The target, an ASCH domain-containing protein from Halobacteria, had this sequence: MSDNEHREIKFADELVAPLLDGEKEATVRYDGFRGVGVGDTLLGTTTDGTPFAELEITRTATVLAVEAHDVIEVFGAKYSSTCPEDVIKSLNKHYDESIGPGTTVQVLVYEVQNRLDTNY

The starting design, a 63-residue minibinder, had this sequence: QNLNIFLFPMSDEDKEKMMKDPGIRKKAKEFIKEVIEIAEKEGEEKAKKKAEELKQKLLKLLQ

A model of the two together, with the target as the first chain:
Amino acid sequence: MSDNEHREIKFADELVAPLLDGEKEATVRYDGFRGVGVGDTLLGTTTDGTPFAELEITRTATVLAVEAHDVIEVFGAKYSSTCPEDVIKSLNKHYDESIGPGTTVQVLVYEVQNRLDTNY
Amino acid sequence: QNLNIFLFPMSDEDKEKMMKDPGIRKKAKEFIKEVIEIAEKEGEEKAKKKAEELKQKLLKLLQ
């Protein structure tokens, strides 16, 4: 039994609509999500903590940052990166830590299980 | 399924080659795909064994 059954996962506000529309099906996280497994449900929130959806995890992988783009592509998930460098650049924008190609990261693929915000 | 996909060697020189050398980059992508396919078809334990084998092949290509 995972102790992260109702764990929150934050998204930038502009990503909420594409996520709900099925155009963003994956995320890459540097820390905090190592223990998340297939079948877990995460609570997707905006940057101010407003819940917008329950997300069921359908695939996970712990990878090197340089591997993440290709892993997402092989999983068949829609995601914004076009090359491994895009993932590394994005991670460095979001974390204070210096992220290199050999940094361990988590790939999460999800489906919207329930929408929680009727205004989107 | 929680996969650990650490195919790439950890040396600084090898990391740079993985990012810059198109041939090595292409081969690494092919290996990643193979590991994932085995995980889906045959299970995590067989995928881990294959990943270790493919890691050794990748190391040889970097020599």

The site on the target combined a strand running from T58 to L64, a helix bearing both valines (V66, V71, V74) and acidic residues (E67, D70, E73), and a neighboring patch around I88 and P101. The binder laid its N-terminal loop along the strand, reached the patch with its first helix, and set its second helix against the target's helix. Every structure and binding outcome described here came from computation, and none was measured. Each mutant was made from, and compared with, the best design so far, called the parent.

## Mutant 1: position 3

The first edit was L to S at position 3, in the binder's loop. L3 rested against target A61 and shared a backbone hydrogen bond with target T62. Our calculations indicated that the edit disfavored complex formation, and it was discarded. The mutant could not be placed reliably on the target, so its contacts were unknown. A small, polar serine probably could not replace the leucine's nonpolar packing.

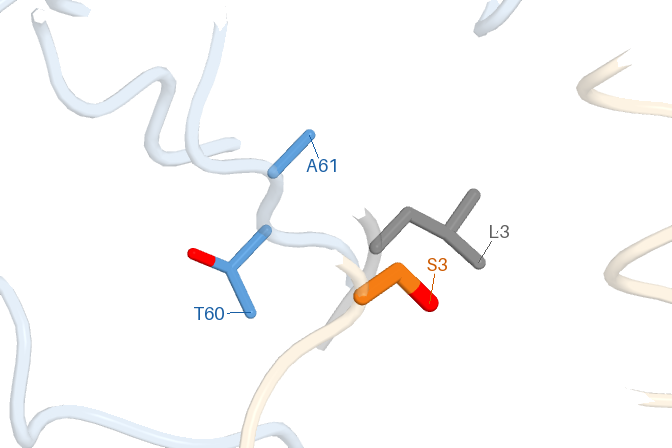
L to S at binder position 3, with the old side chain in gray, the new one in orange, and target T60 and A61 in blue. Dashes in these pictures mark polar contacts in a single prediction; the text counts only contacts that most of the models share.

## Mutant 2: position 3

The edit L to A at position 3 replaced the same leucine, beside target A61 and T62, with a small nonpolar residue. The predicted interaction lost strength against the parent, which was retained. Again no trustworthy arrangement of the complex emerged. Together, serine and alanine suggested that nonpolar character alone was insufficient here, and that the side chain also needed bulk.

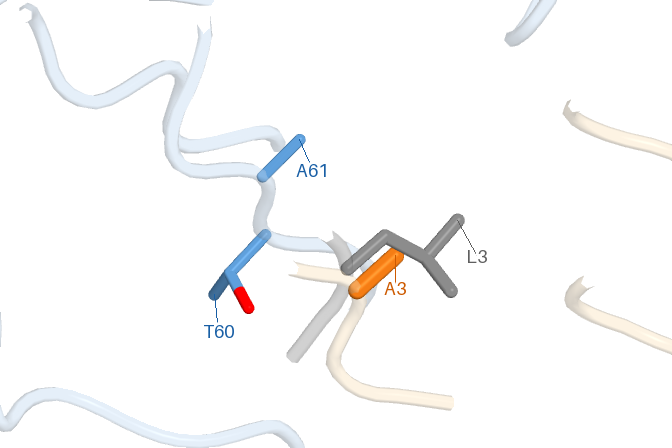
L to A at binder position 3, beside target T60 and A61.

## Mutant 3: positions 29 and 36

Two edits fell in the second helix, K to I at position 29 and I to L at position 36. Binder K29 lay against target D70 and formed a salt bridge with E73, while binder I36 touched target V74 and F75. Under these edits, the modelled interface became far weaker, and neither was kept. The binder's placement was too uncertain to reveal new contacts. Removing the charge or reshaping the hydrophobic contact could have been responsible, but the pair could not be separated.

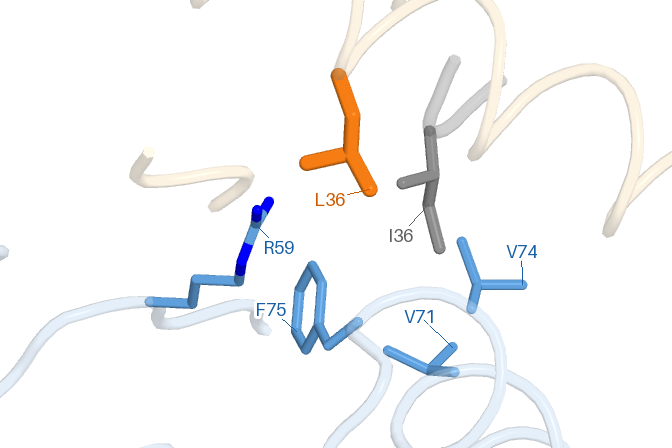
I to L at binder position 36, with target R59, V71, V74 and F75.

## Mutant 4: position 1

The edit Q to N at position 1 shortened the binder's terminal residue, which only grazed target V38 and T60. With this edit, the binder was expected to bind much as before, and the parent stayed. The asparagine brushed the same two residues. Exchanging one amide for another at so loose a contact presumably changed little.

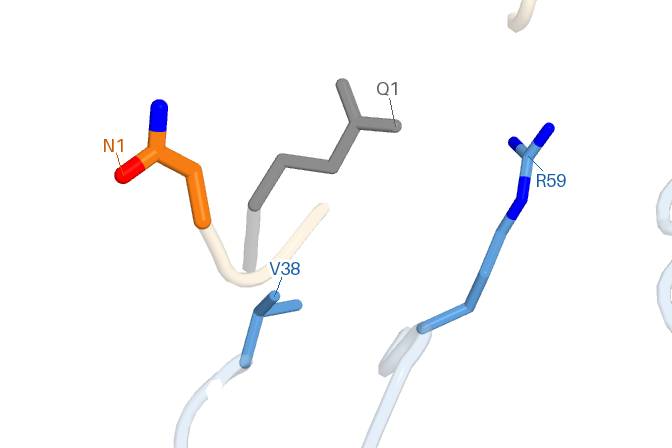
Q to N at binder position 1, near target V38 and R59.

## Mutant 5: position 6

The edit F to L at position 6 removed an aromatic ring from the binder's loop, where it lay across target T62, V63, L64 and T104. Predicted affinity was essentially unaltered, and the edit was not adopted. Leucine reached only target V63 and L64, which suggested that the ring's additional contacts contributed little overall.

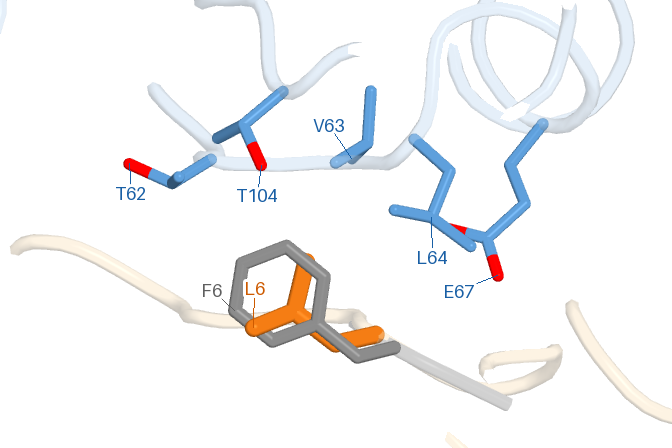
F to L at binder position 6, with target T62, V63, L64, E67 and T104.

## Mutant 6: positions 5 and 28

This mutant combined I to F at position 5 with A to F at position 28. In the binder's loop, I5 touched target V63 and paired its backbone with T62. Binder A28, in the second helix, had no lasting contact. The pair was predicted to be an improvement, and the mutant became the parent.

Binder F28 now lay against target E67, D70 and V71, whereas F5 held no stable contact. Elsewhere, binder N4 gained a hydrogen bond to target T62, and binder K29 replaced I36 against target V74. The large ring at position 28 plausibly filled space that alanine had left empty, although neither edit was tested alone.

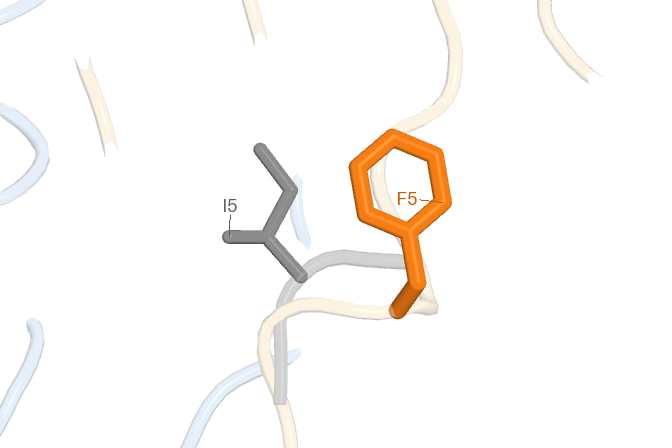
I to F at binder position 5, with the old binder overlaid on the new pose and no target residue near enough to draw.

## Mutant 7: positions 28 and 33

The edits were F to Q at position 28 and K to R at position 33, both in the second helix. Binder F28 covered target E67, D70 and V71, and binder K33 touched target V74. Our calculations indicated that the pair disfavored complex formation, so it was dropped.

The glutamine made a hydrogen bond to target D70, and the arginine stayed against V74. Binder N2 and N4 lost their hydrogen bonds to the target strand. An exposed hydrogen bond, competing with water, may have been poor compensation for aromatic packing, but the arginine could also have contributed.

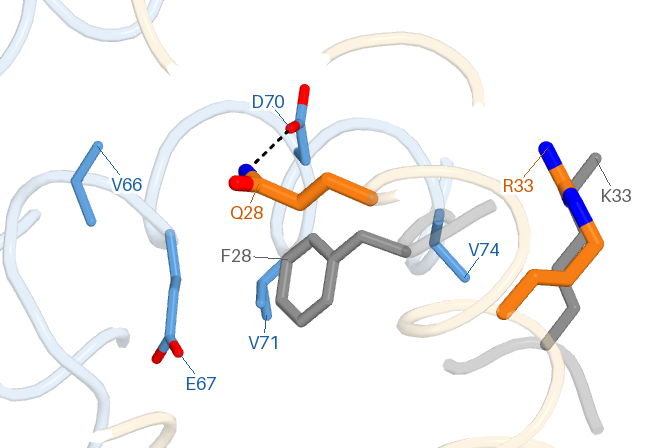
F to Q at binder position 28 and K to R at position 33, with target V66, E67, D70, V71 and V74.

## Mutant 8: position 1

The edit Q to N at position 1 recurred in the current parent, where binder Q1 used its backbone to hydrogen-bond with target T60. The computed interaction kept about the strength of the parent, which remained in place. The asparagine settled against target V38 instead, suggesting that the terminus could trade contacts at little cost.

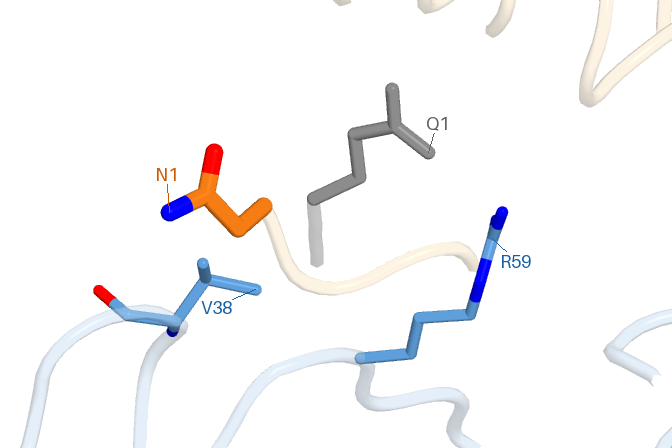
Q to N at binder position 1, with target V38 and R59.

## Mutant 9: position 29

The edit K to R at position 29 altered a second-helix lysine that touched target D70 and V74 and paired its charge with E73. Under this edit, the modelled interface became neither appreciably stronger nor weaker, and lysine was retained. Arginine lay along target D70, E73 and V74, and the salt bridge moved to D70. Either long, positive side chain apparently suited this acidic surface.

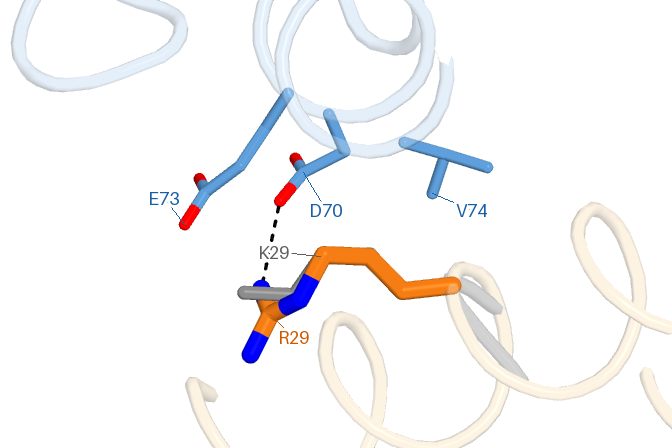
K to R at binder position 29, beside target D70, E73 and V74.

## Mutant 10: position 17

The edit K to E at position 17 reversed a charge in the first helix, at a residue with no persistent target contact. With this edit, the binder was predicted to bind far less avidly, and the mutant was rejected.

The glutamate made no lasting contact either. Binder N4, F28 and K29 lost contacts with target T62, V71 and V74, respectively, while binder I36 regained V74. No direct contact explained so large an effect. Repulsion from the acidic target, or a disturbed charge balance within the binder, was a possible cause.

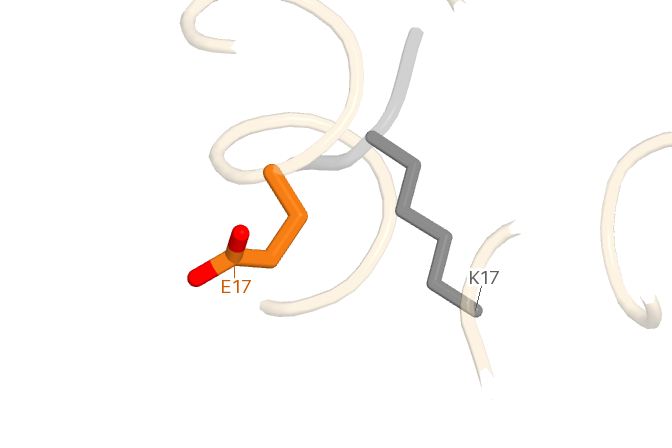
K to E at binder position 17, with no target residue close enough to show.

## Mutant 11: position 15

The edit K to L at position 15 changed a first-helix residue that leaned on the target loop at P101 and G102. Predicted affinity was greatly improved, and this mutant became the parent.

Leucine nestled against target V66 and P101. Binder D12 now touched target P101 and hydrogen-bonded to the backbone of G102, and the backbone of binder F8 bonded to target E67. Some contacts lapsed, including that of binder M18 with target V66. Leucine probably matched the nonpolar valine and proline better than a charged lysine did, allowing the neighboring residues to seat themselves.

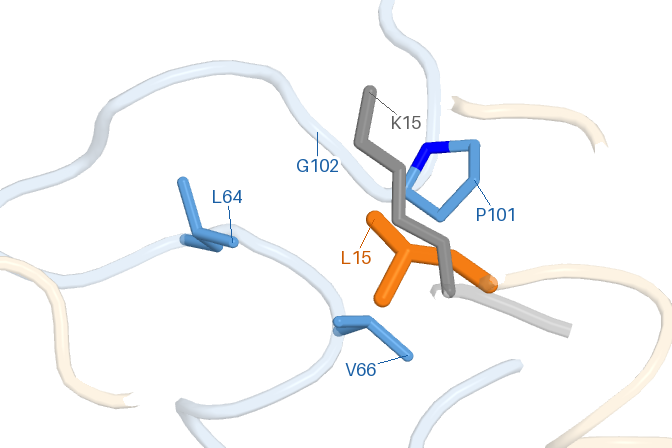
K to L at binder position 15, among target L64, V66, P101 and G102.

## Mutant 12: position 1

The edit Q to F at position 1 put an aromatic ring at the binder's terminus, where glutamine now only skimmed target V38, T58, R59 and T60. The prediction marked it as a likely setback, and the parent stood.

The phenylalanine reached target F75 and paired its backbone with T60. However, binder N2 lost its hydrogen bond to the backbone of target V38, and binder F6 withdrew from target T62 and V63. Accommodating the ring may have pulled the loop out of a more favorable position.

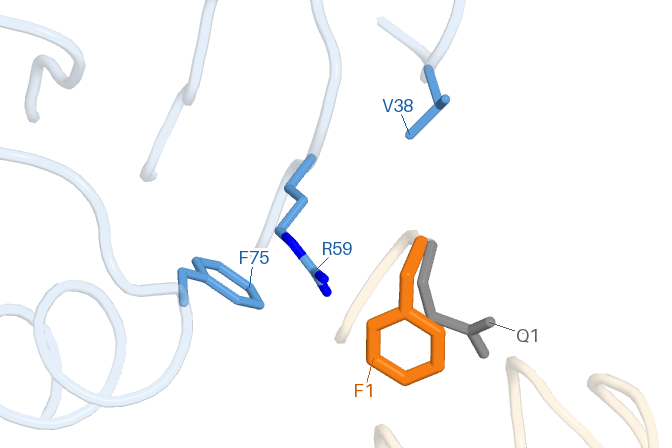
Q to F at binder position 1, with target V38, R59 and F75.

## Mutant 13: position 5

The edit F to L at position 5 changed a loop residue in only glancing contact with target T62 and V63. Our calculations indicated that it was roughly neutral toward complex formation, so phenylalanine stayed. The leucine formed a backbone hydrogen bond with target T62, while binder F6 lost contact with target V63 and L64. These shifts may have offset each other, and the ring at position 5 appeared dispensable.

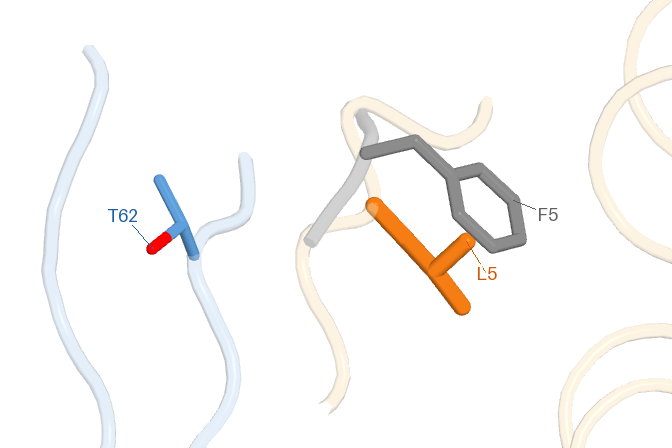
F to L at binder position 5, beside target T62.

## Mutant 14: position 6

The edit F to W at position 6 enlarged the loop's ring over target T62, V63, L64 and T104. The predicted interaction kept about the parent's strength, and the edit was not carried forward. Tryptophan covered target V63, L64 and T104 and hydrogen-bonded to T104, while binder N2 lost its bond to target V38. As with leucine earlier, side-chain size seemed to matter little here.

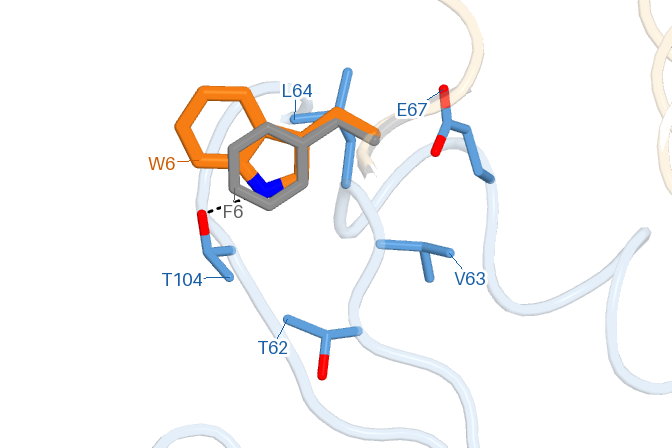
F to W at binder position 6, with target T62, V63, L64, E67 and T104.

## Mutant 15: position 15

The edit L to V at position 15 shortened the first-helix side chain lying against target V66 and P101. Under this edit, the modelled interface became much weaker, and leucine was kept.

Valine touched the same two residues, but binder F6 lost target V63 and L64, and binder M19 lost target E85. Hydrophobicity alone therefore seemed insufficient. Valine's shorter reach may have shifted the binder, and its branching next to the backbone is generally less favorable in a helix.

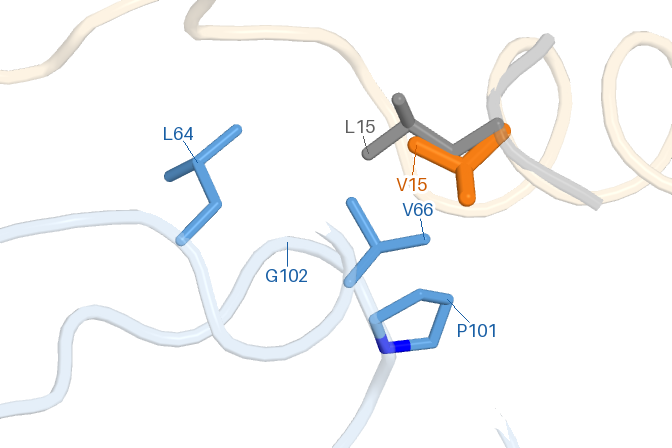
L to V at binder position 15, among target L64, V66, P101 and G102.

## Mutant 16: positions 7 and 29

This mutant joined L to I at position 7 with K to R at position 29. In the loop, binder L7 held target E67 through packing and a backbone hydrogen bond. Binder K29 touched target D70 and formed a salt bridge with E73. With both edits, the binder was expected to bind less avidly, and neither was kept.

Isoleucine left target E67 for T62 and V63, which binder F6 no longer touched, and arginine again bridged to target D70. Because the arginine alone had been neutral in an earlier parent, the isoleucine was the likelier cause, though it was never isolated.

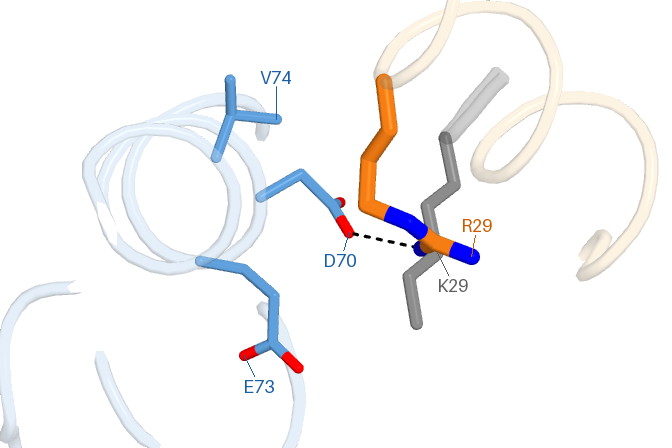
K to R at binder position 29, with target D70, E73 and V74.

## Mutant 17: position 40

The edit E to L at position 40 replaced a second-helix glutamate that formed a salt bridge with target R59. Predicted affinity was compromised, and the parent was retained. Leucine made only faint contact with that arginine. Since no other contacts changed, the missing charge pair was the simplest explanation.

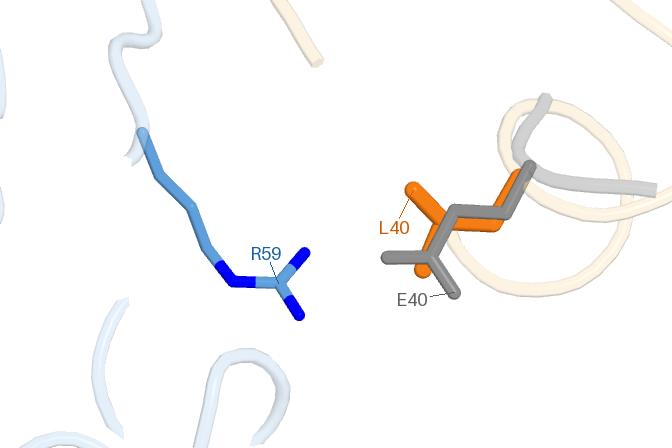
E to L at binder position 40, beside target R59.

## Mutant 18: position 6

The edit F to P at position 6 placed proline in the loop, where phenylalanine spanned target T62, V63, L64 and T104. The calculations marked it as a likely improvement, and it was adopted.

Proline touched only target L64, and binder N2 lost its bond to target V38. However, binder F5 gained a backbone hydrogen bond with target T62, and binder L3 reached target V63. Since leucine and tryptophan had both been neutral here, the benefit probably came from proline restricting the backbone to a shape that fitted the target strand.

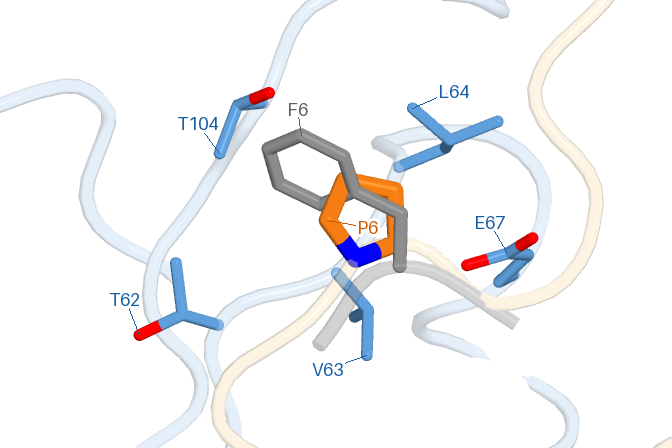
F to P at binder position 6, with target T62, V63, L64, E67 and T104.

## The resulting design

Mutant 18 was the best design overall, with this sequence: QNLNFPLFPMSDEDLEKMMKDPGIRKKFKEFIKEVIEIAEKEGEEKAKKKAEELKQKLLKLLQ

It carried I to F at position 5, F to P at position 6, K to L at position 15 and A to F at position 28. It was predicted to bind far better than the starting design, and its interface was modelled with confidence.

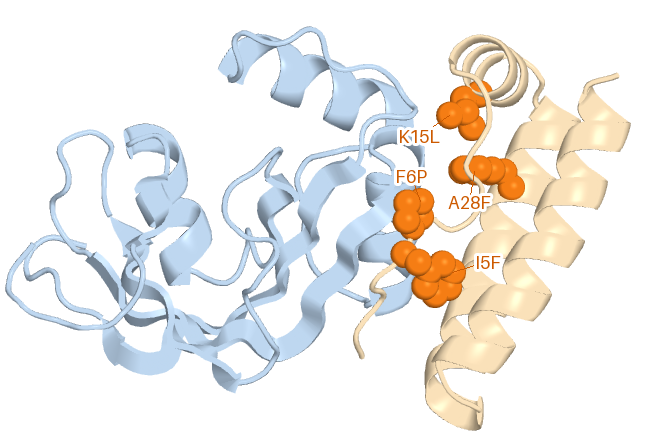
The whole final complex, with the target in pale blue, the binder in pale orange, and side chains that differ from the start as orange spheres.

Along the target strand, the predictions favored backbone pairing through binder positions 3 and 5, with leucine at position 3 and proline at position 6. The backbones of binder L7 and F8 engaged target E67. At the patch around target V66 and P101, they strongly favored leucine at binder position 15, flanked by D12 and M19, which were never varied. Against the target helix, the favored designs carried phenylalanine at position 28, although its effect was never isolated, together with I32, I36 and a positive side chain at position 29. Glutamate at binder position 40 complemented target R59.

The predictions argued against small residues at binder position 3, valine or lysine at position 15, phenylalanine at position 1, and loss of the charge at position 40. They also strongly disfavored glutamate at position 17, even though that position made no lasting contact with the target.